# Designing an antibody against a ParB/Sulfiredoxin domain

A glutamate on a surface loop is the landmark of this site, beside strands that carry leucines and charged side chains. The target is a bacterial ParB/Sulfiredoxin domain-containing protein, and the binder is an antibody Fv. Every structure and outcome here comes from prediction, with no binding measured.

Target sequence: MLKLIEITKIRPNNWFINREKLDKVRKALERGTELPPVLVTEIDAELALIDGHSRAFAAFERGETHVLAEILDIDKIEGSRALYEHIHREGSNIGVNTIADLASRIVEPDEHRRLWIGYCESWLDENEREQLRASEKARNTS

Starting antibody: VH: EVQLLESGGGLVQPGGSLRLSCAASGFTSRSYAWSWVRQAPGKGLEWVSAITTSVNKTYYADSVKGRFTISRDNSKNTLYLQMNSLRAEDTAVYYCAKYKPNGDYWGQGTLVTVSS VL: DIQMTQSPSSLSASVGDRVTITCRASQSIDKALNWYQQKPGKAPKLLIYAADRLQSGVPSRFSGSGSGTDFTLTISSLQPEDFATYYCQQLYDIEQLTFGQGTKVEIK

Backbone model:
């Protein structure tokens, strides 16, 4: 389902932008290349950007107000639903609520790997351990 | 400057066919979609069809579904509308429009008259 | 389907008047709305895009406002060249880029 969505209504679900990806998108836009729709889903009655942070940010910095988006059910999106929901909810605590907030978070590829990918992997490992502890606790209290 | 120029209009009998073209010239920026819009004599604007430019999905108003086909040729920067099984109510000026992030472009229109 | 309803269908006004035209969508379209001016025998001319953004080359007496379902085009001081028909169009659902039925602005 394709919609034109206000960039200001899309919450990031990635707290960093890989500068090399962004530069490729910037060059594509300078040449007039048509970009694929970004992917969004609904979390807590808000739109969360699942794919296309560089595209959305590049459009934002050019003064564009909307992006073409494909809205998907979260159950049809690859990856951890728990992680997507955590990132969405944690954005307020770290000051990442809008695409514009990513302006101070453009990083080199190795920093993106360390700061973002590493964070996500570590969170997933810790979340798995917490789920195991909660499951054991629930059984002991029943 | 971007210009859109429609062509292919004319007089055709009911049940006939006609192909419209819309050529884009000048520097072209990226767009969300191309569209055909028509206006019958003395009537308002009616959206007819669209094609999304990045994913080539096509859409039609109910009044033309099954009879009209939108397509494009990126190498020629040209949009097409194949109109089959034409009816008197298809008589209109046909405009092409290209929608982009900071506005749009419109052609000046081509007249299609469907009459016995 | 998203239906766009303009009000009024026509109006009469004098040069210098403030003119307000409304457009209502049958469901939320955020700010994905264009306003057009059309004179007889001419193609539509874009005035406002994204509900409230003035197109380059359009006089500042034109303004747009609204979000969601209710939208307004305002002409702060009507000029002789502003007598025309005005249309809104929703671009939120690009699978059906529907127009309002138009508002004719005539000289009083």
């Amino acid at each position: 389902m394709l919609k034109l969505i206000e960039i200001t209504k899309i919450r990031p679900n990635n707290w960093f932008i890989n500068r090399e990806k962004l530069d490729k998108v910037r060059k594509a836009l300078e040449r007039g290349t048509e970009l694929p729709p970004v992917l969004v889903t609904e979390i807590d009655a808000e739109l969360a950007l699942i794919d296309g942070h560089s595209r959305a940010f590049a459009a934002f910095e050019r003064g564009e107000t909307h992006v073409l988006a494909e809205i998907l059910d979260i159950d049809k999106i690859e990856g951890s639903r728990a992680l997507y929901e955590h990132i969405h909810r944690e954005g307020s605590n770290i000051g990442v609520n809008t695409i514009a907030d990513l302006a101070s978070r453009i990083v080199e590829p190795d920093e993106h790997r360390r700061l973002w990918i590493g964070y996500c992997e570590s969170w997933l490992d810790e979340n798995e351990r917490e789920q195991l502890r909660a499951s054991e606790k629930a059984r002991n209290t029943s | 400057e971007v210009q859109l120029l429609e062509s292919g209009g004319g007089l055709v009998q009911p049940g006939g066919s006609l192909r419209l073209s819309c050529a884009a010239s000048g520097f072209t920026s990226r767009s969300y979609a191309w569209s055909w819009v028509r206006q019958a004599p003395g009537k308002g604007l009616e959206w007819v069809s669209a094609i999304t430019t990045s994913v080539n999905k096509t859409y039609y108003a109910d009044s033309v579904k099954g009879r009209f086909t939108i397509s494009r040729d990126n190498s020629k920067n040209t949009l097409y509308l194949q109109m089959n099984s034409l009816r008197a109510e298809d008589t209109a000026v046909y405009y092409c429009a290209k929608y982009k992030p900071n506005g749009d472009y419109w052609g000046q229109g081509t007249l299609v008259t469907v009459s016995s | 389907d998203i239906q766009m309803t303009q009000s009024p269908s026509s109006l009469s006004a004098s040069v210098g008047d403030r003119v307000t035209i409304t457009c209502r969508a049958s469901q939320s379209i955020d700010k994905a709305l264009n306003w057009y001016q059309q004179k007889p025998g001419k193609a539509p001319k874009l005035l406002i895009y994204a509900a409230d953004r003035l197109q380059s080359g359009v006089p500042s007496r034109f303004s747009g406002s609204g979000s969601g379902t209710d939208f307004t085009l305002t002409i702060s001081s009507l000029q002789p060249e502003d007598f025309a028909t005005y249309y809104c169009q929703q671009l939120y659902d690009i699978e059906q880029l529907t127009f309002g039925q138009g508002t004719k602005v005539e000289i009083k």

Numbering is sequential along each chain. Initially, heavy Thr53, Ser54 and Arg72 gather around that glutamate, target Glu34, while light CDR3 lies along the target's N-terminal strand. Each mutant is made from the baseline, the best design so far, and compared with it.

## Heavy K57R

What happens when arginine replaces this CDR2 lysine?

Result: Computed binding goes up. Lysine only grazes target Leu2, whereas arginine rests against it and forms a salt bridge with target Glu70, probably thanks to its longer reach. This mutant becomes the baseline.

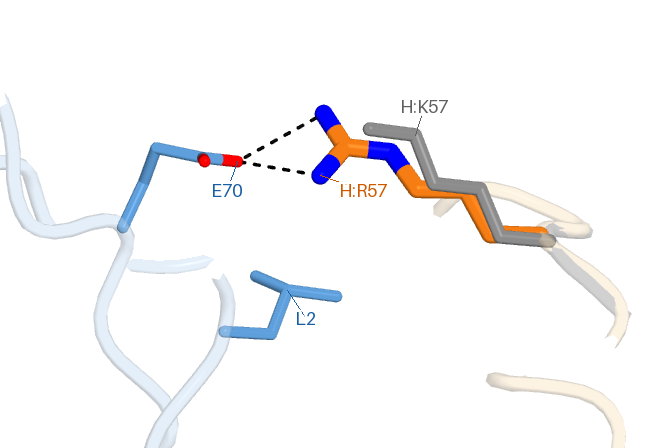
Heavy K57R near target Leu2 and Glu70, with the old side chain gray, the new one orange and target residues blue. Each close-up shows one of several predicted models, with close polar atoms joined by dashes; the discussion ignores those that don't recur across predictions.

## Heavy S29Y+P101S, light Y92E

How do changes in three separate loops play out?

Result: The mutant underperforms badly in silico. In the baseline, heavy Ser29 skims target Gly32, heavy Pro101 meets target Glu64, and light Tyr92 lies against target Lys3 and Ile5. The mutant cannot be placed reliably, so contacts cannot explain the drop.

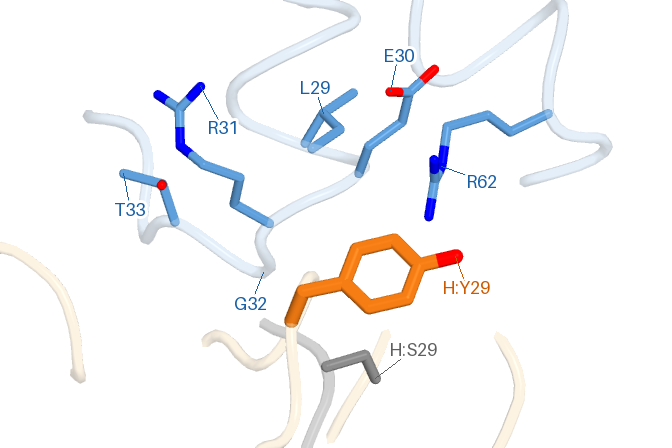
Heavy S29Y laid onto the earlier pose, near target Leu29, Gly32 and Arg62.

## Heavy R30Y+Y32F

What if CDR1 gains one tyrosine and loses another?

Result: The pair is predicted to weaken binding. Heavy Tyr30 reaches target Leu35 but gives up arginine's salt bridge to target Glu64. Heavy Phe32, lacking a hydroxyl, loses the hydrogen bond to the target's His66 backbone. Heavy Thr53 and light Glu95 also lose hydrogen bonds.

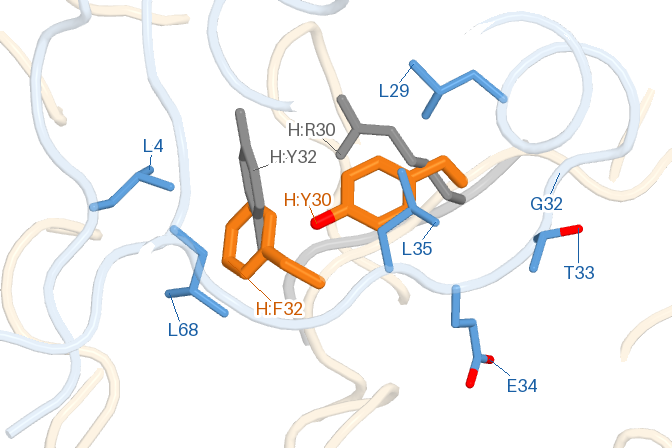
Heavy R30Y+Y32F with target Leu4, Leu29, Glu34, Leu35 and Leu68.

## Heavy R30Y+T52V+V55I

How does Tyr30 fare alongside two aliphatic changes in CDR2?

Result: This mutant outperforms the baseline in silico and replaces it. Heavy Tyr30 again trades the salt bridge for contact with target Leu35. Heavy Val52, Ile55 and the unchanged Tyr59 now close around target Leu2, while heavy Arg57 leaves it. Burying that leucine plausibly helps, though no mutation is isolated.

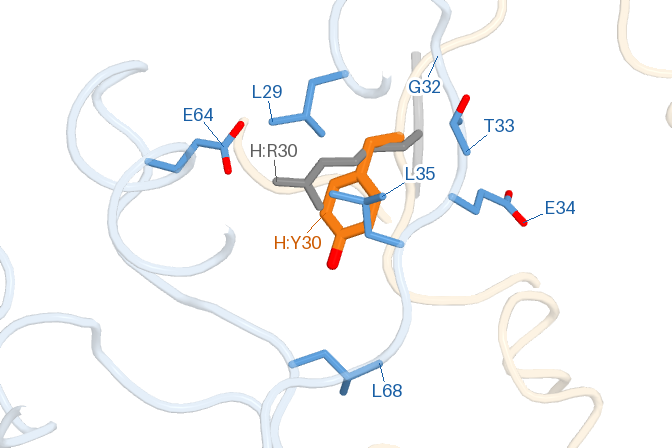
Heavy R30Y with target Leu29, Glu34, Leu35 and Glu64.

## Heavy T53S

What does removing a methyl group from this CDR2 threonine do?

Result: Computed binding is essentially unchanged, and the baseline stays. Threonine hydrogen-bonds to target Glu34, which serine only brushes, so that bond seems dispensable here.

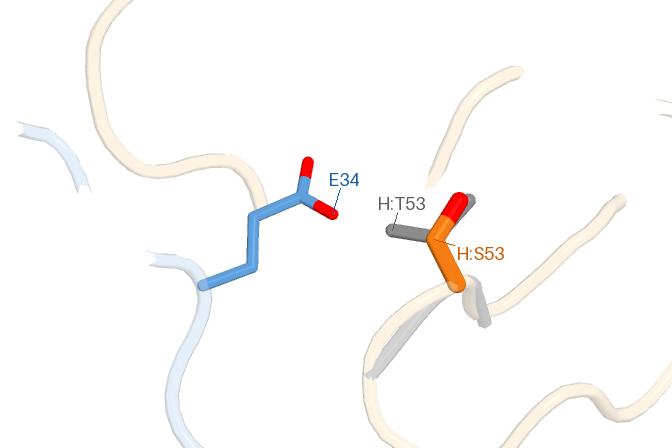
Heavy T53S beside target Glu34.

## Light R53T+Y92S+D93K

What follows from a CDR2 threonine, plus a smaller residue and a reversed charge in CDR3?

Result: The combination is expected to reduce affinity. Light Ser92 keeps the backbone hydrogen bond to target Leu4 but loses contact with target Lys3. Light Lys93 cannot make aspartate's salt bridge to that lysine, a likely cost. Light Thr53 gives up only marginal contacts.

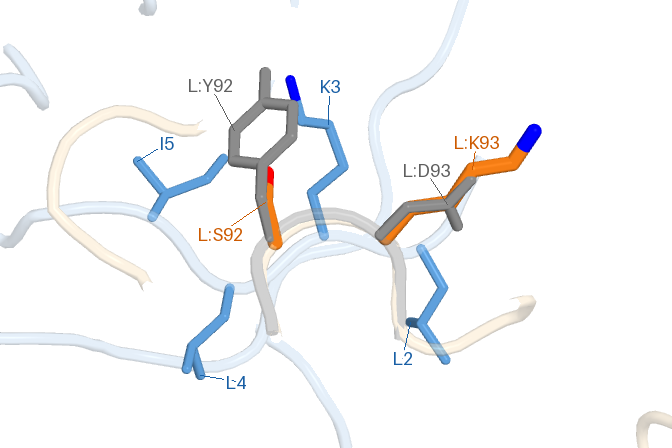
Light Y92S+D93K along target Leu2, Lys3, Leu4 and Ile5.

## Heavy Y32L

How does leucine compare with this CDR1 tyrosine?

Result: Computed binding goes down. Leucine still touches target Leu4 but cannot hydrogen-bond to the target's His66 backbone. This lone mutation suggests that hydrophobic contact is not enough here.

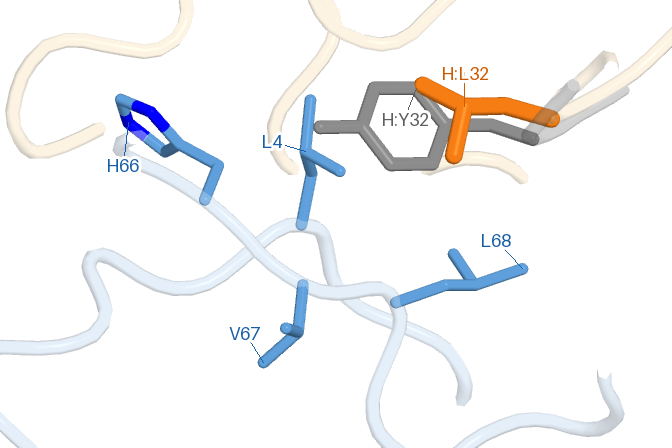
Heavy Y32L with target Leu4, His66 and Leu68.

## Heavy Y32W+S54T+P101F

What does added bulk in each heavy CDR do?

Result: It is predicted to impair binding. Heavy Phe101 spreads from target Glu64 to Leu4 and His66 through Leu68, and heavy Trp32 also reaches target Leu68. However, heavy Trp32 and Thr54 lose the hydrogen bonds to the target's backbone at His66 and Leu35, which may outweigh the extra contact.

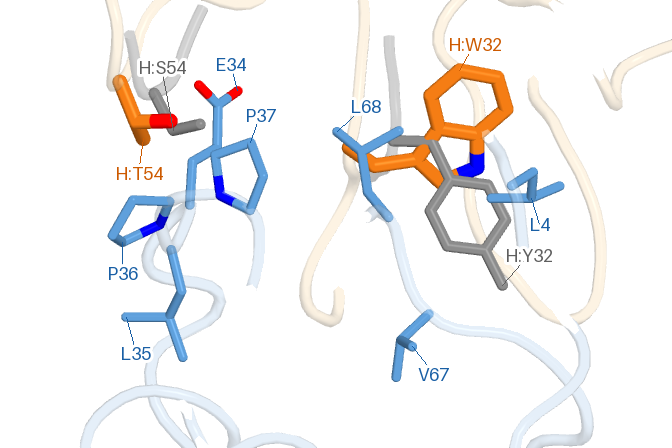
Heavy S54T+Y32W with target Leu4, Glu34, Leu35, Pro36 and Leu68.

## Heavy S54L, light Y92E

What about leucine in heavy CDR2 with glutamate in light CDR3?

Result: Computed binding falls sharply, and no dependable pose emerges. Leucine lacks the hydroxyl that heavy Ser54 offers the target's Leu35 backbone, and glutamate removes the ring beside target Lys3. Both mutants containing light Y92E fare this poorly, but neither tests it alone.

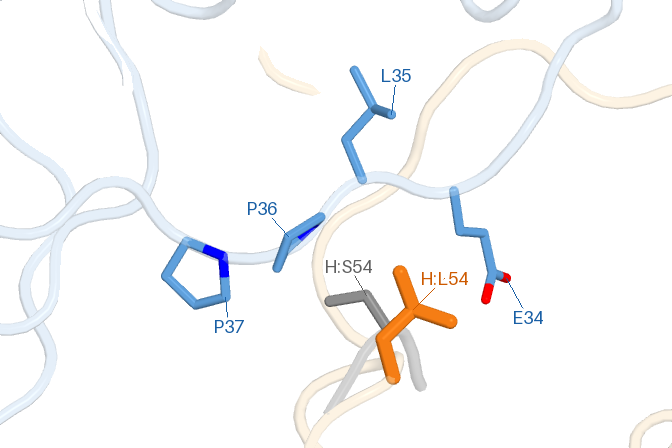
Heavy S54L near target Glu34, Leu35, Pro36 and Pro37.

## Light Y92W

How does a larger ring behave at this CDR3 position?

Result: The mutant underperforms in silico. Tryptophan keeps the backbone hydrogen bond and extends its contact from target Lys3 to Leu4 and Ile5. The contacts do not account for the decline.

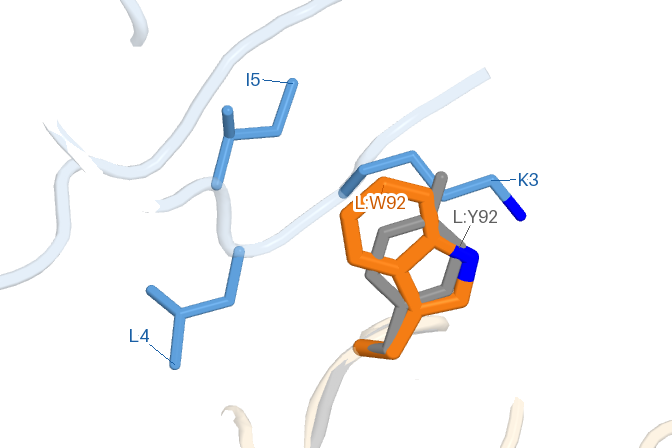
Light Y92W against target Lys3, Leu4 and Ile5.

## Heavy N102H

What does histidine do at this CDR3 position?

Result: Predicted affinity holds level, so the baseline stays. Asparagine has no lasting target contact, while histidine hydrogen-bonds to the target's Arg62 backbone and touches Glu64. Light Ala32 loses target Leu4, perhaps offsetting the gain.

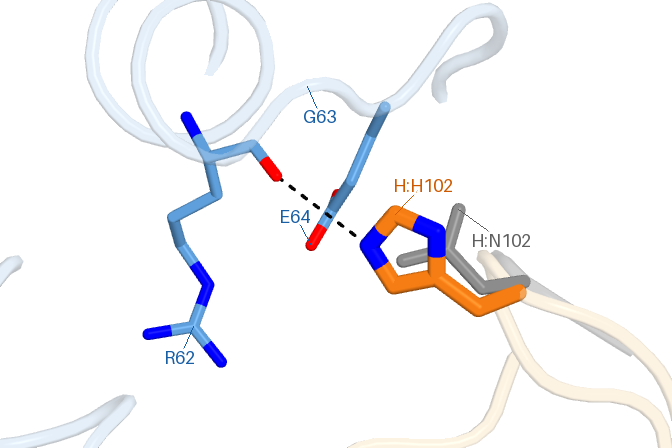
Heavy N102H near target Arg62, Gly63 and Glu64.

## Heavy Y32I+I55F

What if a ring leaves CDR1 and another enters CDR2?

Result: This is expected to reduce affinity greatly. Heavy Ile32 touches target Leu4 and Leu68 but loses the His66 hydrogen bond. Heavy Phe55 keeps target Leu2 and Pro37, yet may crowd its neighbors: heavy Ser54 loses its hydrogen bond to target Leu35, and heavy Tyr59 leaves target Leu2.

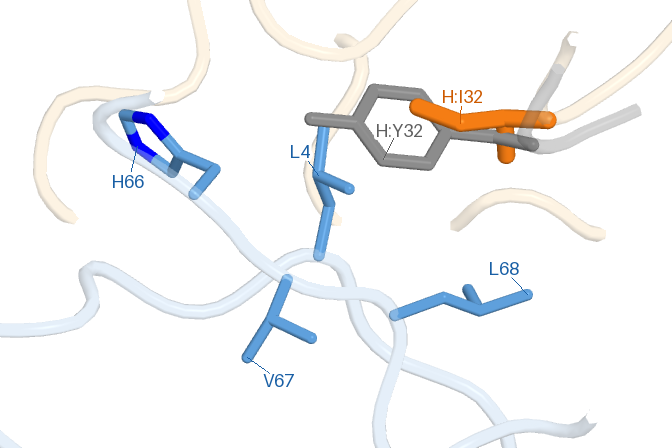
Heavy Y32I with target Leu4, His66 and Leu68.

## Heavy Y30R+V52I+Y59R

How does restoring CDR1's arginine combine with two CDR2 changes?

Result: The mutant roughly ties the baseline in silico and is not kept. Heavy Arg30 regains the salt bridge to target Glu64 but sits near the like-charged target Arg62. Heavy Ile52 maintains contact with target Leu2, which heavy Arg59 abandons. Gains and losses may cancel.

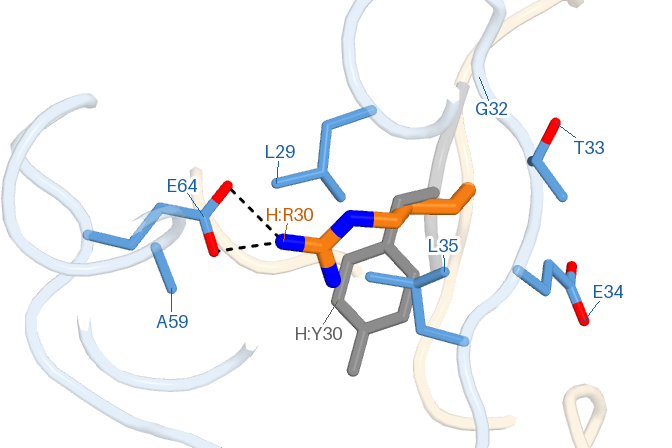
Heavy Y30R with target Leu29, Thr33, Glu34 and Glu64.

## Light A32M+Y92R

What do long, flexible side chains in CDR1 and CDR3 bring?

Result: They are predicted to weaken binding. Light Met32 extends from target Leu4 to His66, while heavy Tyr32 loses its hydrogen bond there. Light Arg92 keeps its backbone bond but puts positive charge beside target Lys3. Either effect could contribute.

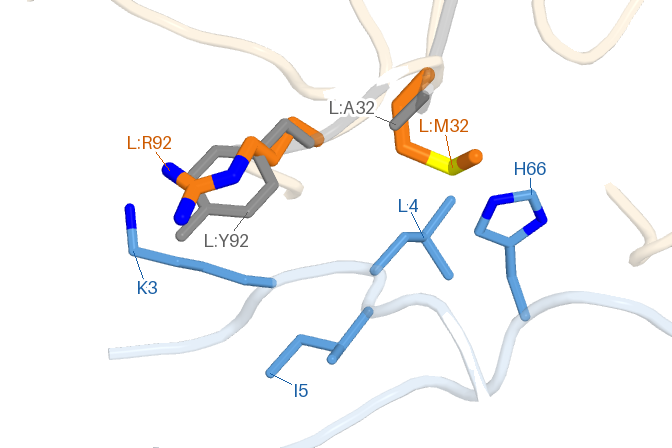
Light Y92R+A32M with target Lys3, Leu4 and His66.

## Heavy R57D, light A50M

What comes of a charge reversal and a methionine in the CDR2 loops?

Result: Computed binding drops. Light Met50 reaches target Leu4 and His66, where alanine made little contact. Heavy Asp57, however, forfeits the salt bridge to target Glu70, the likelier cause given arginine's earlier benefit.

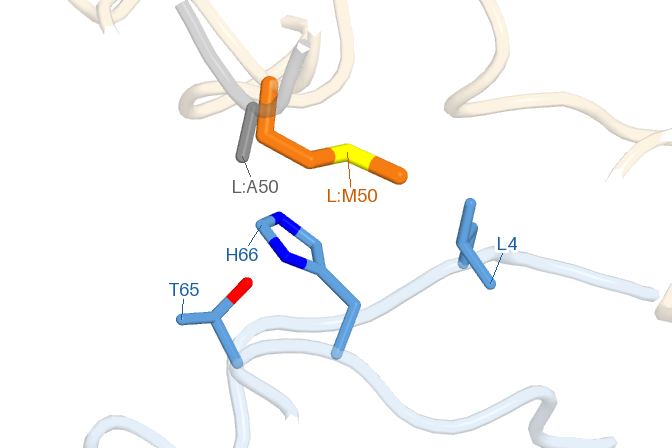
Light A50M with target Leu4, Thr65 and His66.

## Heavy I55Y+Y59P, light E95I

What happens when three residues around target Leu2 change?

Result: The set is predicted to impair binding. Heavy Tyr55 keeps target Leu2 but loses Pro37, heavy Pro59 makes no stable contact, and light Ile95 cannot hydrogen-bond to the Leu2 backbone as glutamate does. Heavy Arg57's salt bridge also disappears, so the cause may be shared.

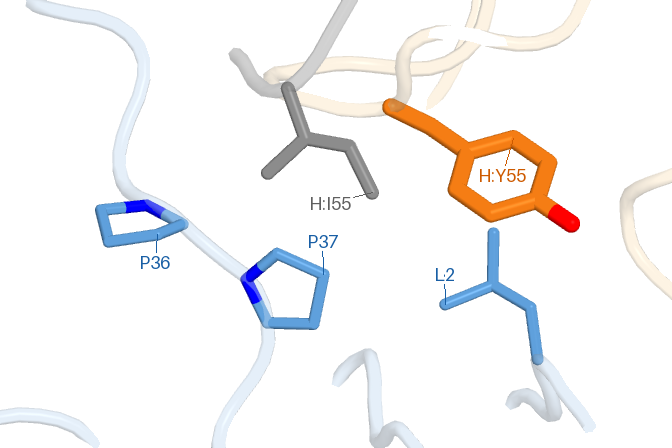
Heavy I55Y with target Leu2, Pro36 and Pro37.

## Heavy K100T, light D30G

What is the effect of removing a charge from each chain?

Result: The pair is expected to enhance affinity and becomes the baseline. Light Gly30 removes an acid from beside target Glu6, plausibly easing repulsion, though a salt bridge to target Lys9 goes too. Neither lysine nor threonine at heavy 100 steadily touches the target, but heavy Tyr30 gains a hydrogen bond to target Glu64. Neither mutation is tested alone.

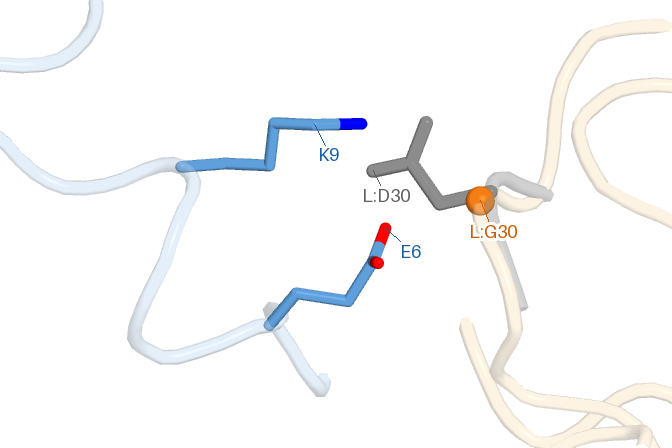
Light D30G near target Glu6 and Lys9.

## The final design

The best design carries heavy R30Y+T52V+V55I+K57R+K100T and light D30G. It far outperforms the starting antibody in silico, with a confidently modelled interface.

Final antibody: VH: EVQLLESGGGLVQPGGSLRLSCAASGFTSYSYAWSWVRQAPGKGLEWVSAIVTSINRTYYADSVKGRFTISRDNSKNTLYLQMNSLRAEDTAVYYCAKYTPNGDYWGQGTLVTVSS VL: DIQMTQSPSSLSASVGDRVTITCRASQSIGKALNWYQQKPGKAPKLLIYAADRLQSGVPSRFSGSGSGTDFTLTISSLQPEDFATYYCQQLYDIEQLTFGQGTKVEIK

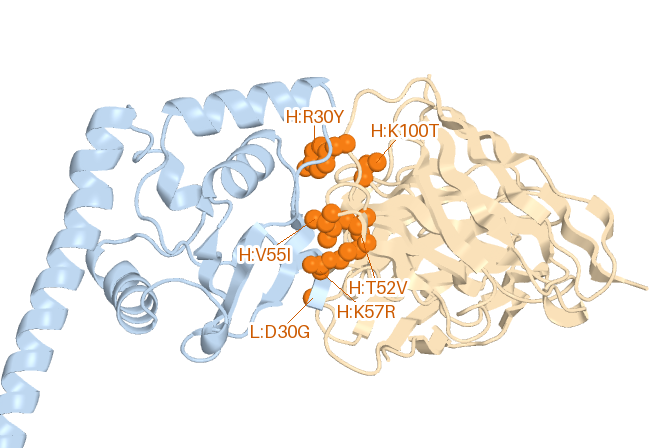
The final complex, with the target pale blue, the antibody pale orange and side chains that differ from the start as orange spheres.

## What does this target want from a binder?

The predictions favor hydrophobic cover for target Leu2, Leu68 and Pro37, supplied by heavy Val52, Ile55 and Tyr59 and light Ile94. They also favor side chains that hydrogen-bond to the target's backbone: heavy Tyr32 at His66, heavy Ser54 at Leu35 and light Glu95 at Leu2. Tyrosine at light 92 suits the N-terminal strand better than tryptophan.

Opposite charges appear suitable: heavy Arg57 for target Glu70, heavy Arg72 amid the hydrogen-bond donors around target Glu34, and light Asp93 for target Lys3. Heavy 30 can meet target Glu64 with tyrosine or arginine.

The predictions argue against replacing heavy Tyr32 or light Tyr92. More tentatively, they discourage positive charge beside target Lys3, an acid beside target Glu6, rings at heavy 55, and bulk that adds contact at the expense of hydrogen bonds to the backbone.